# Fitting a nanobody to a DUF5615 domain-containing protein

This site on a DUF5615 domain-containing protein from Ekhidna mixes greasy side chains with acidic and basic ones, spread over a helix, several strands and their loops. Covering nonpolar surface is generally favorable, but covering a charge strips away its water, a cost that a well-placed partner has to repay. A binder must manage both kinds of chemistry within one footprint.

Target sequence: MTKCFLKVKFIIDENISPQVAVIFRSHGLHAYHINEMKSNKKQRVKDDQLRSLTIHKGYIIVTKDDDFVKSFVSRKIPEKLIFVYGLEQKESLLTRMEEVIPDLTPLLEKHDFIEINAHEVRFPFAD

Starting nanobody sequence: QVQLQESGGGLVQAGGSLRLSCAVSGILSGIRYVYWYRQAPGKQRELVAIIFRDGVAYYADSAKGRFTISRDNTKNTVYLQMDNLKPEDTAVYYCNAVGRSPPYWGQGTQVTVSS

Predicted structure:
């Protein structure tokens, strides 16, 4: 378990269901929900703390919070970002995230910022 | 659903200016950011600028120093002011919005810069 944290590639933000992390792991991705990383589960992780983890640990943030989009375009933090929107219900979110998983690793080799909604995967900074 | 309508394009001489408009209709409370793309014939779409709800803006390198993105919440409209236009700015310009619901792309507005 301890060595698995050194290989974590995805952090699922508090605003996304923890079951997304479970689905990612069931498909072989190294993913944790932020609540699984807390030493105190009642502790809230602030956005700045989460951004700091991406700088020092190479994590990719998966979030519904557009403040991360703002910091990505202005500061390149996080270095890689998956922004999810238009998926308000848990069932549709889980189904959609499972649908896109086979594509994520190759896409993130080519793109630093990905938008995911119910119908499409978008690349605002296409090469 | 949010609907988008681009306008303000046209023919302009190199060195000139145009102001594009993106009218955003429907329910606007969920619009997080709006961005402009452009597409020249035979080329892929290229991001030009992004504006967030609070007015913070980002510009692609091709737009920095010449283009200004802004928003008017009372008119539900986002603008792209384009100054010192060059022939390589010739393209169809599209706006797109990101919010709670996926918006549609509009039809775009043609900008043609003659030398």
């Amino acid at each position: 378990m301890t060595k698995c944290f050194l290989k974590v590639k995805f952090i699922i933000d508090e605003n996304i269901s923890p079951q997304v992390a479970v689905i990612f792991r069931s498909h072989g991705l190294h993913a944790y929900h932020i609540n699984e990383m807390k030493s105190n589960k009642k502790q809230r992780v602030k956005d700045d703390q989460l951004r700091s983890l991406t700088i020092h640990k190479g994590y990719i943030i998966v979030t519904k919070d557009d403040d991360f989009v703002k910091s990505f375009v202005s500061r390149k933090i996080p270095e890689k970002l998956i922004f999810v929107y238009g998926l308000e219900q848990k069932e549709s979110l889980l189904t959609r995230m499972e649908e896109v998983i086979p594509d994520l690793t190759p896409l993130l080799e080519k793109h630093d910022f990905i938008e995911i909604n119910a119908h499409e995967v978008r690349f605002p900074f296409a090469d | 659903q949010v609907q988008l309508q681009e306008s303000g394009g046209g023919l302009v001489q190199a060195g000139g200016s145009l102001r594009l408009s993106c009218a955003v209709s429907g329910i606007l409370s969920g619009i997080r950011y709006v961005y402009w793309y452009r597409q020249a014939p035979g080329k892929q779409r290229e991001l030009v600028a992004i504006i967030f709800r609070d007015g913070v803006a980002y510009y692609a390198d091709s737009a920095k120093g010449r283009f200004t993105i802004s928003r008017d919440n009372t008119k539900n409209t986002v603008y792209l002011q384009m100054d010192n236009l060059k022939p390589e700015d010739t393209a169809v310009y599209y706006c797109n919005a990101v919010g709670r619901s996926p918006p549609y792309w509009g039809q775009g507005t043609q900008v043609t810069v003659s030398s």

All structures and outcomes here are computed predictions about the interface, not measurements. Residues are numbered sequentially along each chain, without an antibody numbering scheme.

In the starting model, the nanobody's first binding loop, CDR1, reaches target Asp66, Phe83 and Glu115. CDR2 lies along the target helix carrying Val69, Lys70 and Val73, while CDR3 meets target Tyr85, His119 and Arg122. The framework covers target Pro124 and Phe125. Each mutant is built from and compared with the best design so far, called the working design.

## The strands and the neighboring helix

Binder Tyr35, in CDR1, rests against target Glu115 and hydrogen-bonds to it and to Arg122. Y35T replaces the ring with a short side chain that still carries a hydroxyl. In the prediction, this mutation seems not to matter for binding. Thr35 makes no lasting contact with the target, and binder Tyr33 stops packing against target Glu115. The lost hydrogen bonds may be worth little more than the bonds to water that replace them. The working design keeps Tyr35.

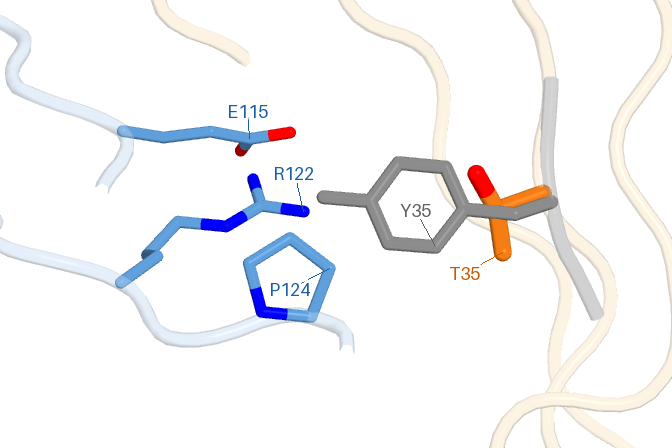
Y35T is shown near target Glu115, Arg122 and Pro124, with the old side chain in gray, the new one in orange and target residues in blue. Dashes in these pictures mark polar contacts in a single prediction; some don't hold up in repeat predictions, and the text doesn't count them.

Let's talk about V56W, which puts a large aromatic ring in CDR2 where binder Val56 has no consistent target contact. It is predicted to help binding. Trp56 lies against target Lys70, Val73 and Ser74, although binder Tyr37 loses its contact with target Pro124. The likely benefit is reach, since tryptophan covers helix surface that valine does not engage. This mutant becomes the working design.

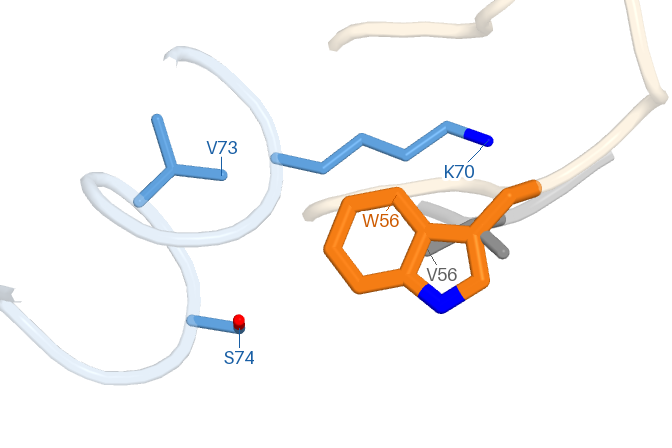
V56W is shown beside target Lys70, Val73 and Ser74.

Binder Val98, in CDR3, sits against target Tyr85, and V98I lengthens it by one carbon. The computed effect on binding is neutral. Ile98 keeps that contact and also reaches target Glu115, but extra hydrocarbon beside a charged group probably offers little. Val98 stays.

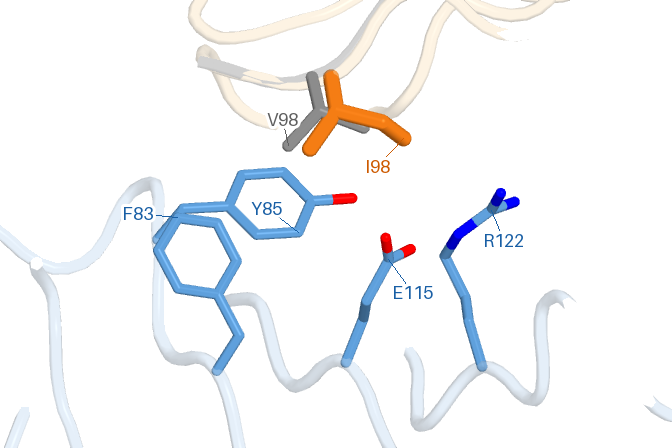
V98I is shown among target Phe83, Tyr85, Glu115 and Arg122.

The next mutant combines Y35W with D54M. In the working design, binder Tyr35 hydrogen-bonds to target Glu115 and touches Pro124, while binder Asp54 forms a salt bridge with target Lys70. The predicted verdict is a loss. Trp35 leans on target Pro124 and Phe125 without the hydrogen bond, Met54 finds no stable partner, and binder Val98 gains contact with target Glu115.

Because threonine is tolerated at position 35, the missing hydrogen bond alone is a poor explanation. The broken salt bridge or the bulk of tryptophan could be responsible, and this pair cannot separate them. Neither mutation is kept.

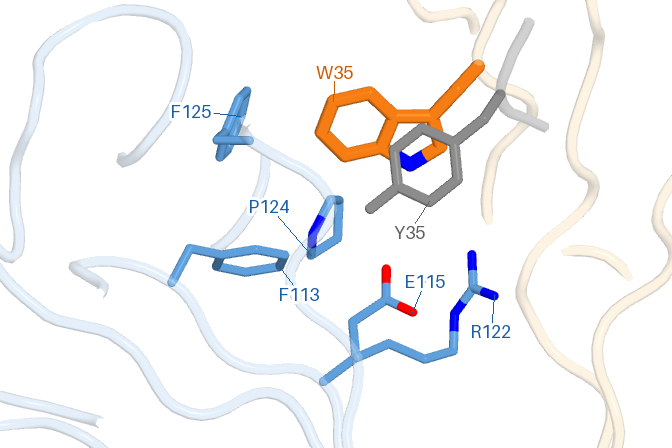
Y35W is shown with target Phe113, Glu115, Arg122, Pro124 and Phe125.

## Where CDR3 meets the target

G99S and S101D together make CDR3 more polar. Binder Gly99 only grazes target Tyr85, and binder Ser101 rests on target Gly86. This mutant's predicted affinity probably stays level with that of the working design.

Ser99 brushes target Tyr85 and Gly86, and Asp101 just reaches target His119. Elsewhere, binder Tyr35 and the backbone of binder Ala97 gain hydrogen bonds to target Arg122, while binder Tyr37 replaces Tyr35 against target Pro124. New hydrogen bonds in a model evidently need not add up to an improvement, and the pair is set aside.

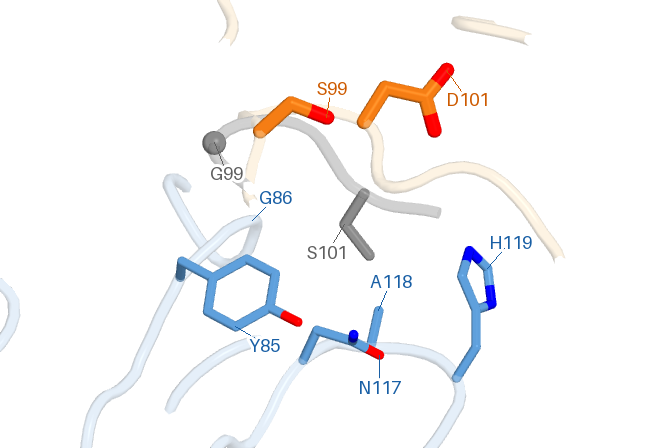
G99S and S101D are shown near target Tyr85, Gly86, Asn117 and His119.

Binder Pro103 makes only glancing contact with target Tyr85, Asn117, Glu120 and Arg122. P103S trades its rigid ring for a small polar side chain, and in the model this seems to help binding. Ser103 hydrogen-bonds to target Arg122, and binder Tyr37 again meets target Pro124. A hydroxyl plausibly suits this charged patch better than proline's hydrocarbon ring, though a freer backbone could also contribute. P103S joins V56W in the working design.

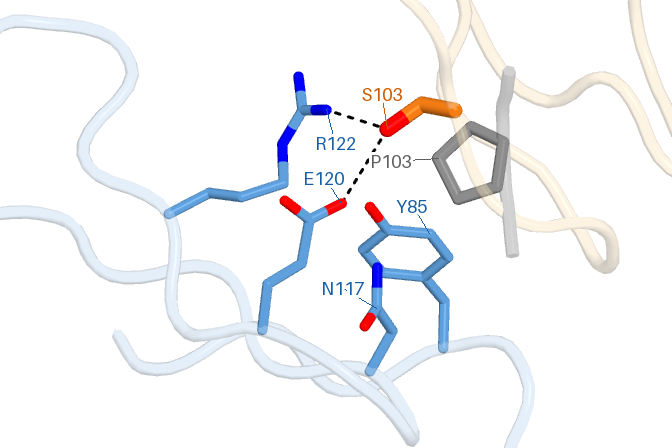
P103S is shown with target Tyr85, Asn117, Glu120 and Arg122.

## CDR2 along the helix, with changes in CDR3

Consider I50R, which puts a long, positively charged side chain where binder Ile50 touches target Val73. It is predicted to hurt binding severely. The mutant cannot be placed reliably on the target, so there are no new contacts to interpret. A reasonable inference is that arginine brings bulk and an unpaired charge onto a nonpolar patch, with target Lys70 nearby. Ile50 is retained.

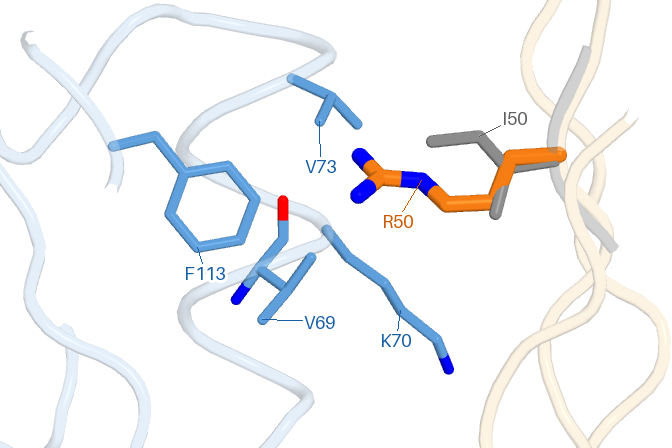
I50R is laid onto the earlier design's pose, beside target Val69, Lys70, Val73 and Phe113.

F52Y adds a hydroxyl to binder Phe52, which nestles against target Asp66, Val69 and Lys70. It comes with G99A, which adds a methyl where binder Gly99 skims target Tyr85 and Gly86. Their modelled effect on binding is strongly negative.

Tyr52 retains only target Lys70, and Ala99 lightly touches target Tyr85. Binder Arg32 loses its hydrogen bond to the backbone of target Lys64, and binder Tyr33 leaves target Asp66, although binder Arg100 gains a backbone hydrogen bond with target Gly86. The added hydroxyl may unseat the ring from the helix, but alanine could also restrict CDR3. Both mutations are dropped.

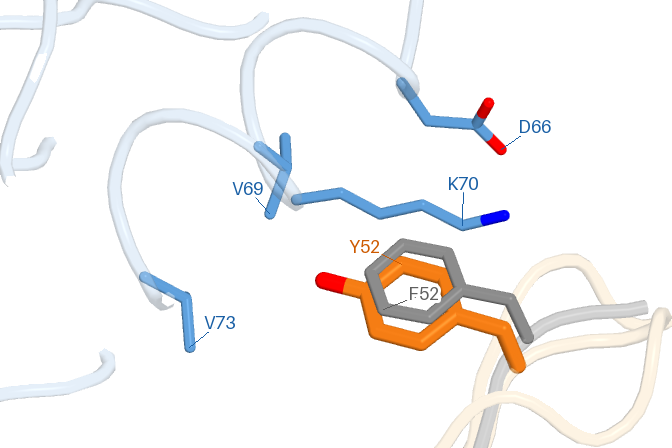
F52Y is shown against target Asp66, Val69, Lys70 and Val73.

W56T shrinks binder Trp56, which covers target Lys70, Val73 and Ser74, while P102R replaces the binder proline lying against target His119. The mutant's computed affinity probably rises above that of the working design.

Thr56 touches only target Lys70, and Arg102 keeps the contact with target His119. Binder Ile50 now reaches target Phe125, binder Phe52 reaches target Val73, and the backbones of binder Arg100 and target Gly86 hydrogen-bond. In exchange, binder Arg32 loses its bond to target Lys64, and binder Tyr33 and Tyr35 lose packing against target Asp66 and Glu115, respectively.

Threonine may keep a foothold on the helix that valine lacks while letting its neighbors settle closer, or removing proline may relax CDR3. Neither mutation can take sole credit, and both enter the working design.

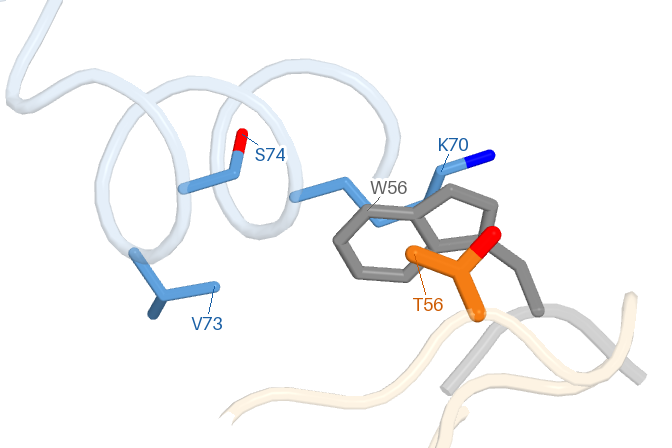
W56T is shown beside target Lys70, Val73 and Ser74.

## CDR1 beside target Asp66

Binder Arg32 forms a salt bridge with target Asp66 and lies against Phe83. R32D reverses its charge, and the accompanying G99F adds a ring where binder Gly99 grazes target Tyr85. The computed verdict is a large loss. Neither new residue holds a target contact. Binder Tyr33 loses packing against target Val69 and Glu115, and binder Tyr37 leaves target Pro124, although binder Ser101 picks up target Gly86. The missing salt bridge is a natural suspect, but phenylalanine may also disturb CDR3. The pair is discarded.

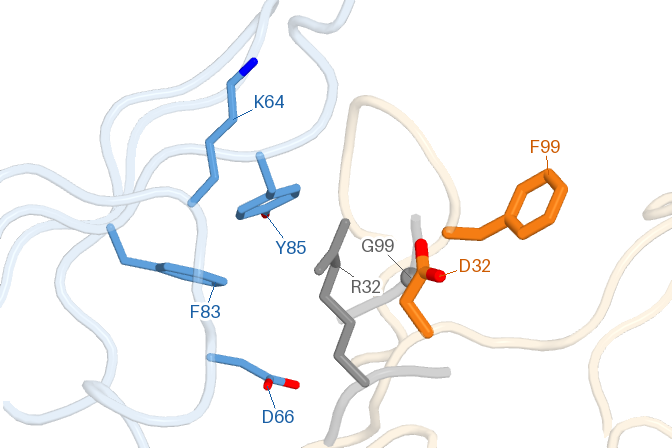
R32D and G99F are shown with target Lys64, Asp66, Phe83 and Tyr85.

R32E changes only binder Arg32, the partner of target Asp66 and Phe83. By prediction, this mutation seems to hurt binding greatly. Glu32 places its negative charge close to that of target Asp66, presumably turning attraction into repulsion. This isolates position 32 and suggests that charge reversal could also account for the previous result, without showing that G99F is harmless. Arg32 stays.

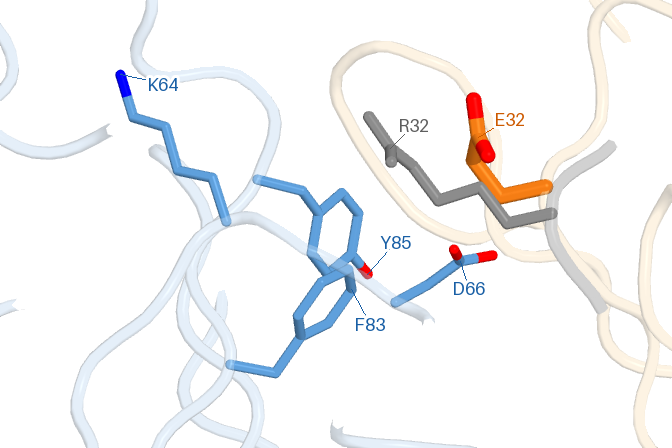
R32E is shown with target Lys64, Asp66, Phe83 and Tyr85.

## From target His119 to Phe125

Now take S101Q with R102N. Binder Ser101 lightly brushes target Tyr85, Gly86, Asn117 and His119, and binder Arg102 rests on that same histidine. The pair is not expected to change binding. Gln101 settles on target Gly86, while Asn102 only skims target Tyr85, Asn117 and His119. Unless the mutations offset each other, a positive charge at position 102 appears dispensable. The working design is unchanged.

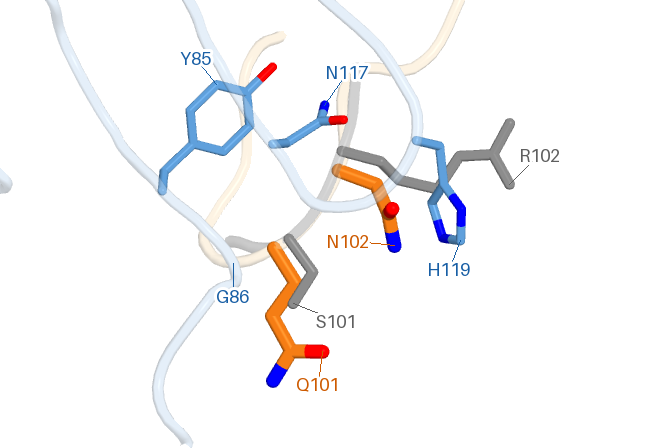
S101Q and R102N are shown near target Tyr85, Gly86, Asn117 and His119.

Y35Q replaces binder Tyr35, which hydrogen-bonds to target Glu115 and touches Pro124. Alongside it, S103P restores proline where binder Ser103 now hydrogen-bonds to target Glu120 and Arg122. The predicted effect on binding is negative.

Gln35 has only faint contact with target Arg122 and Pro124, and Pro103 touches target Arg122 without hydrogen bonding. Binder Tyr33 loses packing against target Glu115, and binder Arg100 loses its backbone bond to target Gly86. The earlier single mutations point toward the loss of serine as a cause, though glutamine may contribute. Neither change is carried forward.

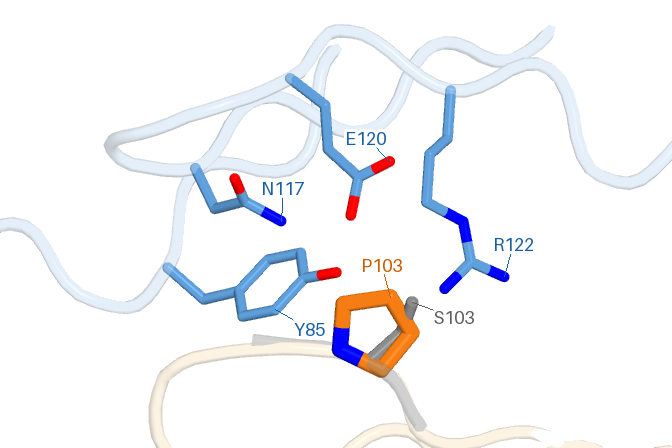
S103P is shown with target Tyr85, Asn117, Glu120 and Arg122.

Binder Ile50 contacts target Val73 and Phe125, and I50L moves its branch point while preserving its size and nonpolar character. The modelled verdict is neutral. Leu50 keeps target Phe125 but gives up Val73. Read alongside I50R, this suggests that a moderately sized nonpolar side chain matters more than its exact shape. Ile50 remains.

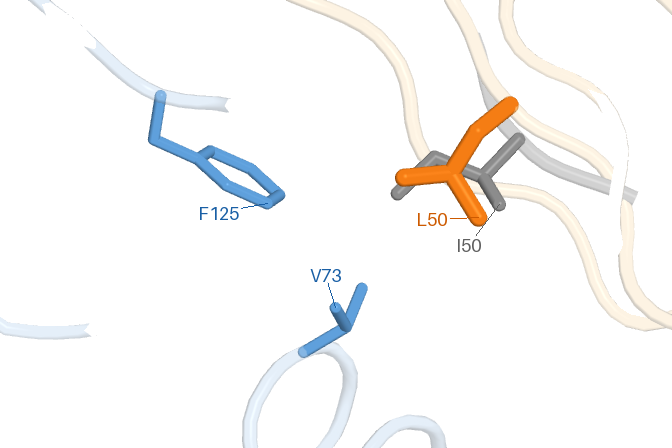
I50L is shown beside target Val73 and Phe125.

R100P and S103T alter binder Arg100, whose backbone bonds to that of target Gly86, and binder Ser103, which bonds to target Glu120 and Arg122. Predicted affinity probably stays level with the working design's. Pro100 and Thr103 preserve these interactions. Proline can still accept a hydrogen bond through its backbone carbonyl, and threonine retains a hydroxyl, which likely explains the tolerance. The pair is not adopted.

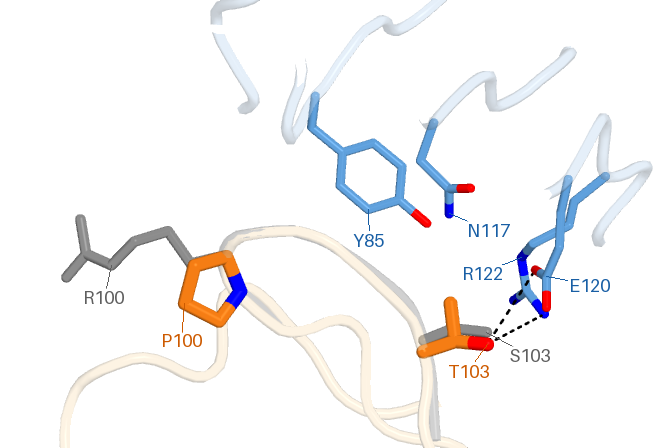
R100P and S103T are shown with target Tyr85, Asn117, Glu120 and Arg122.

## The whole interface

The best design overall carries V56T, P102R and P103S relative to the start. It is predicted to bind far better than the starting nanobody, and its interface is modelled with confidence.

Final nanobody sequence: QVQLQESGGGLVQAGGSLRLSCAVSGILSGIRYVYWYRQAPGKQRELVAIIFRDGTAYYADSAKGRFTISRDNTKNTVYLQMDNLKPEDTAVYYCNAVGRSRSYWGQGTQVTVSS

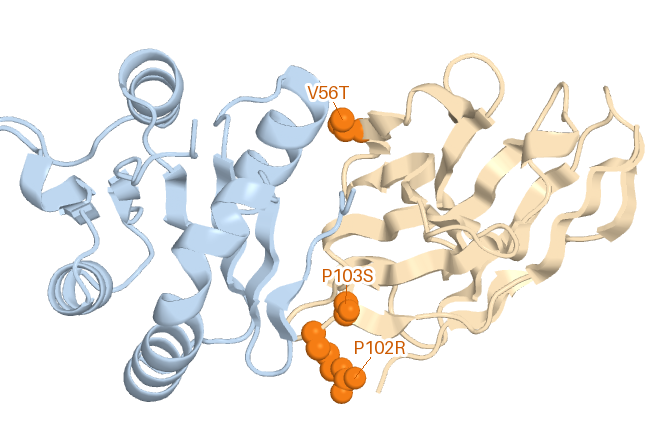
The final complex is shown with the target in pale blue, the binder in pale orange and side chains that differ from the start as orange spheres.

The predictions most clearly favor arginine at binder position 32 opposite target Asp66, a medium-sized nonpolar residue at 50 near target Val73 and Phe125, and serine or threonine at 103 for target Glu120 and Arg122. They also support keeping binder Phe52 on the helix and binder Asp54 paired with target Lys70, though that evidence comes from double mutants. At binder position 56, tryptophan is favored over valine, and threonine does better still when combined with Arg102.

Binder Tyr33, Tyr37, Leu47, Tyr58 and Asn96 also line the modelled interface, but their importance is untested. There is some latitude at binder positions 98 and 100 to 102, and position 35 accepts threonine. The predictions argue against an acid at 32 or arginine at 50, and they advise caution with proline at 103 or tyrosine at 52. Overall, they favor a binder that keeps nonpolar side chains over the target's greasy patch and offers opposite charges or small hydroxyl-bearing residues to the charged groups nearby.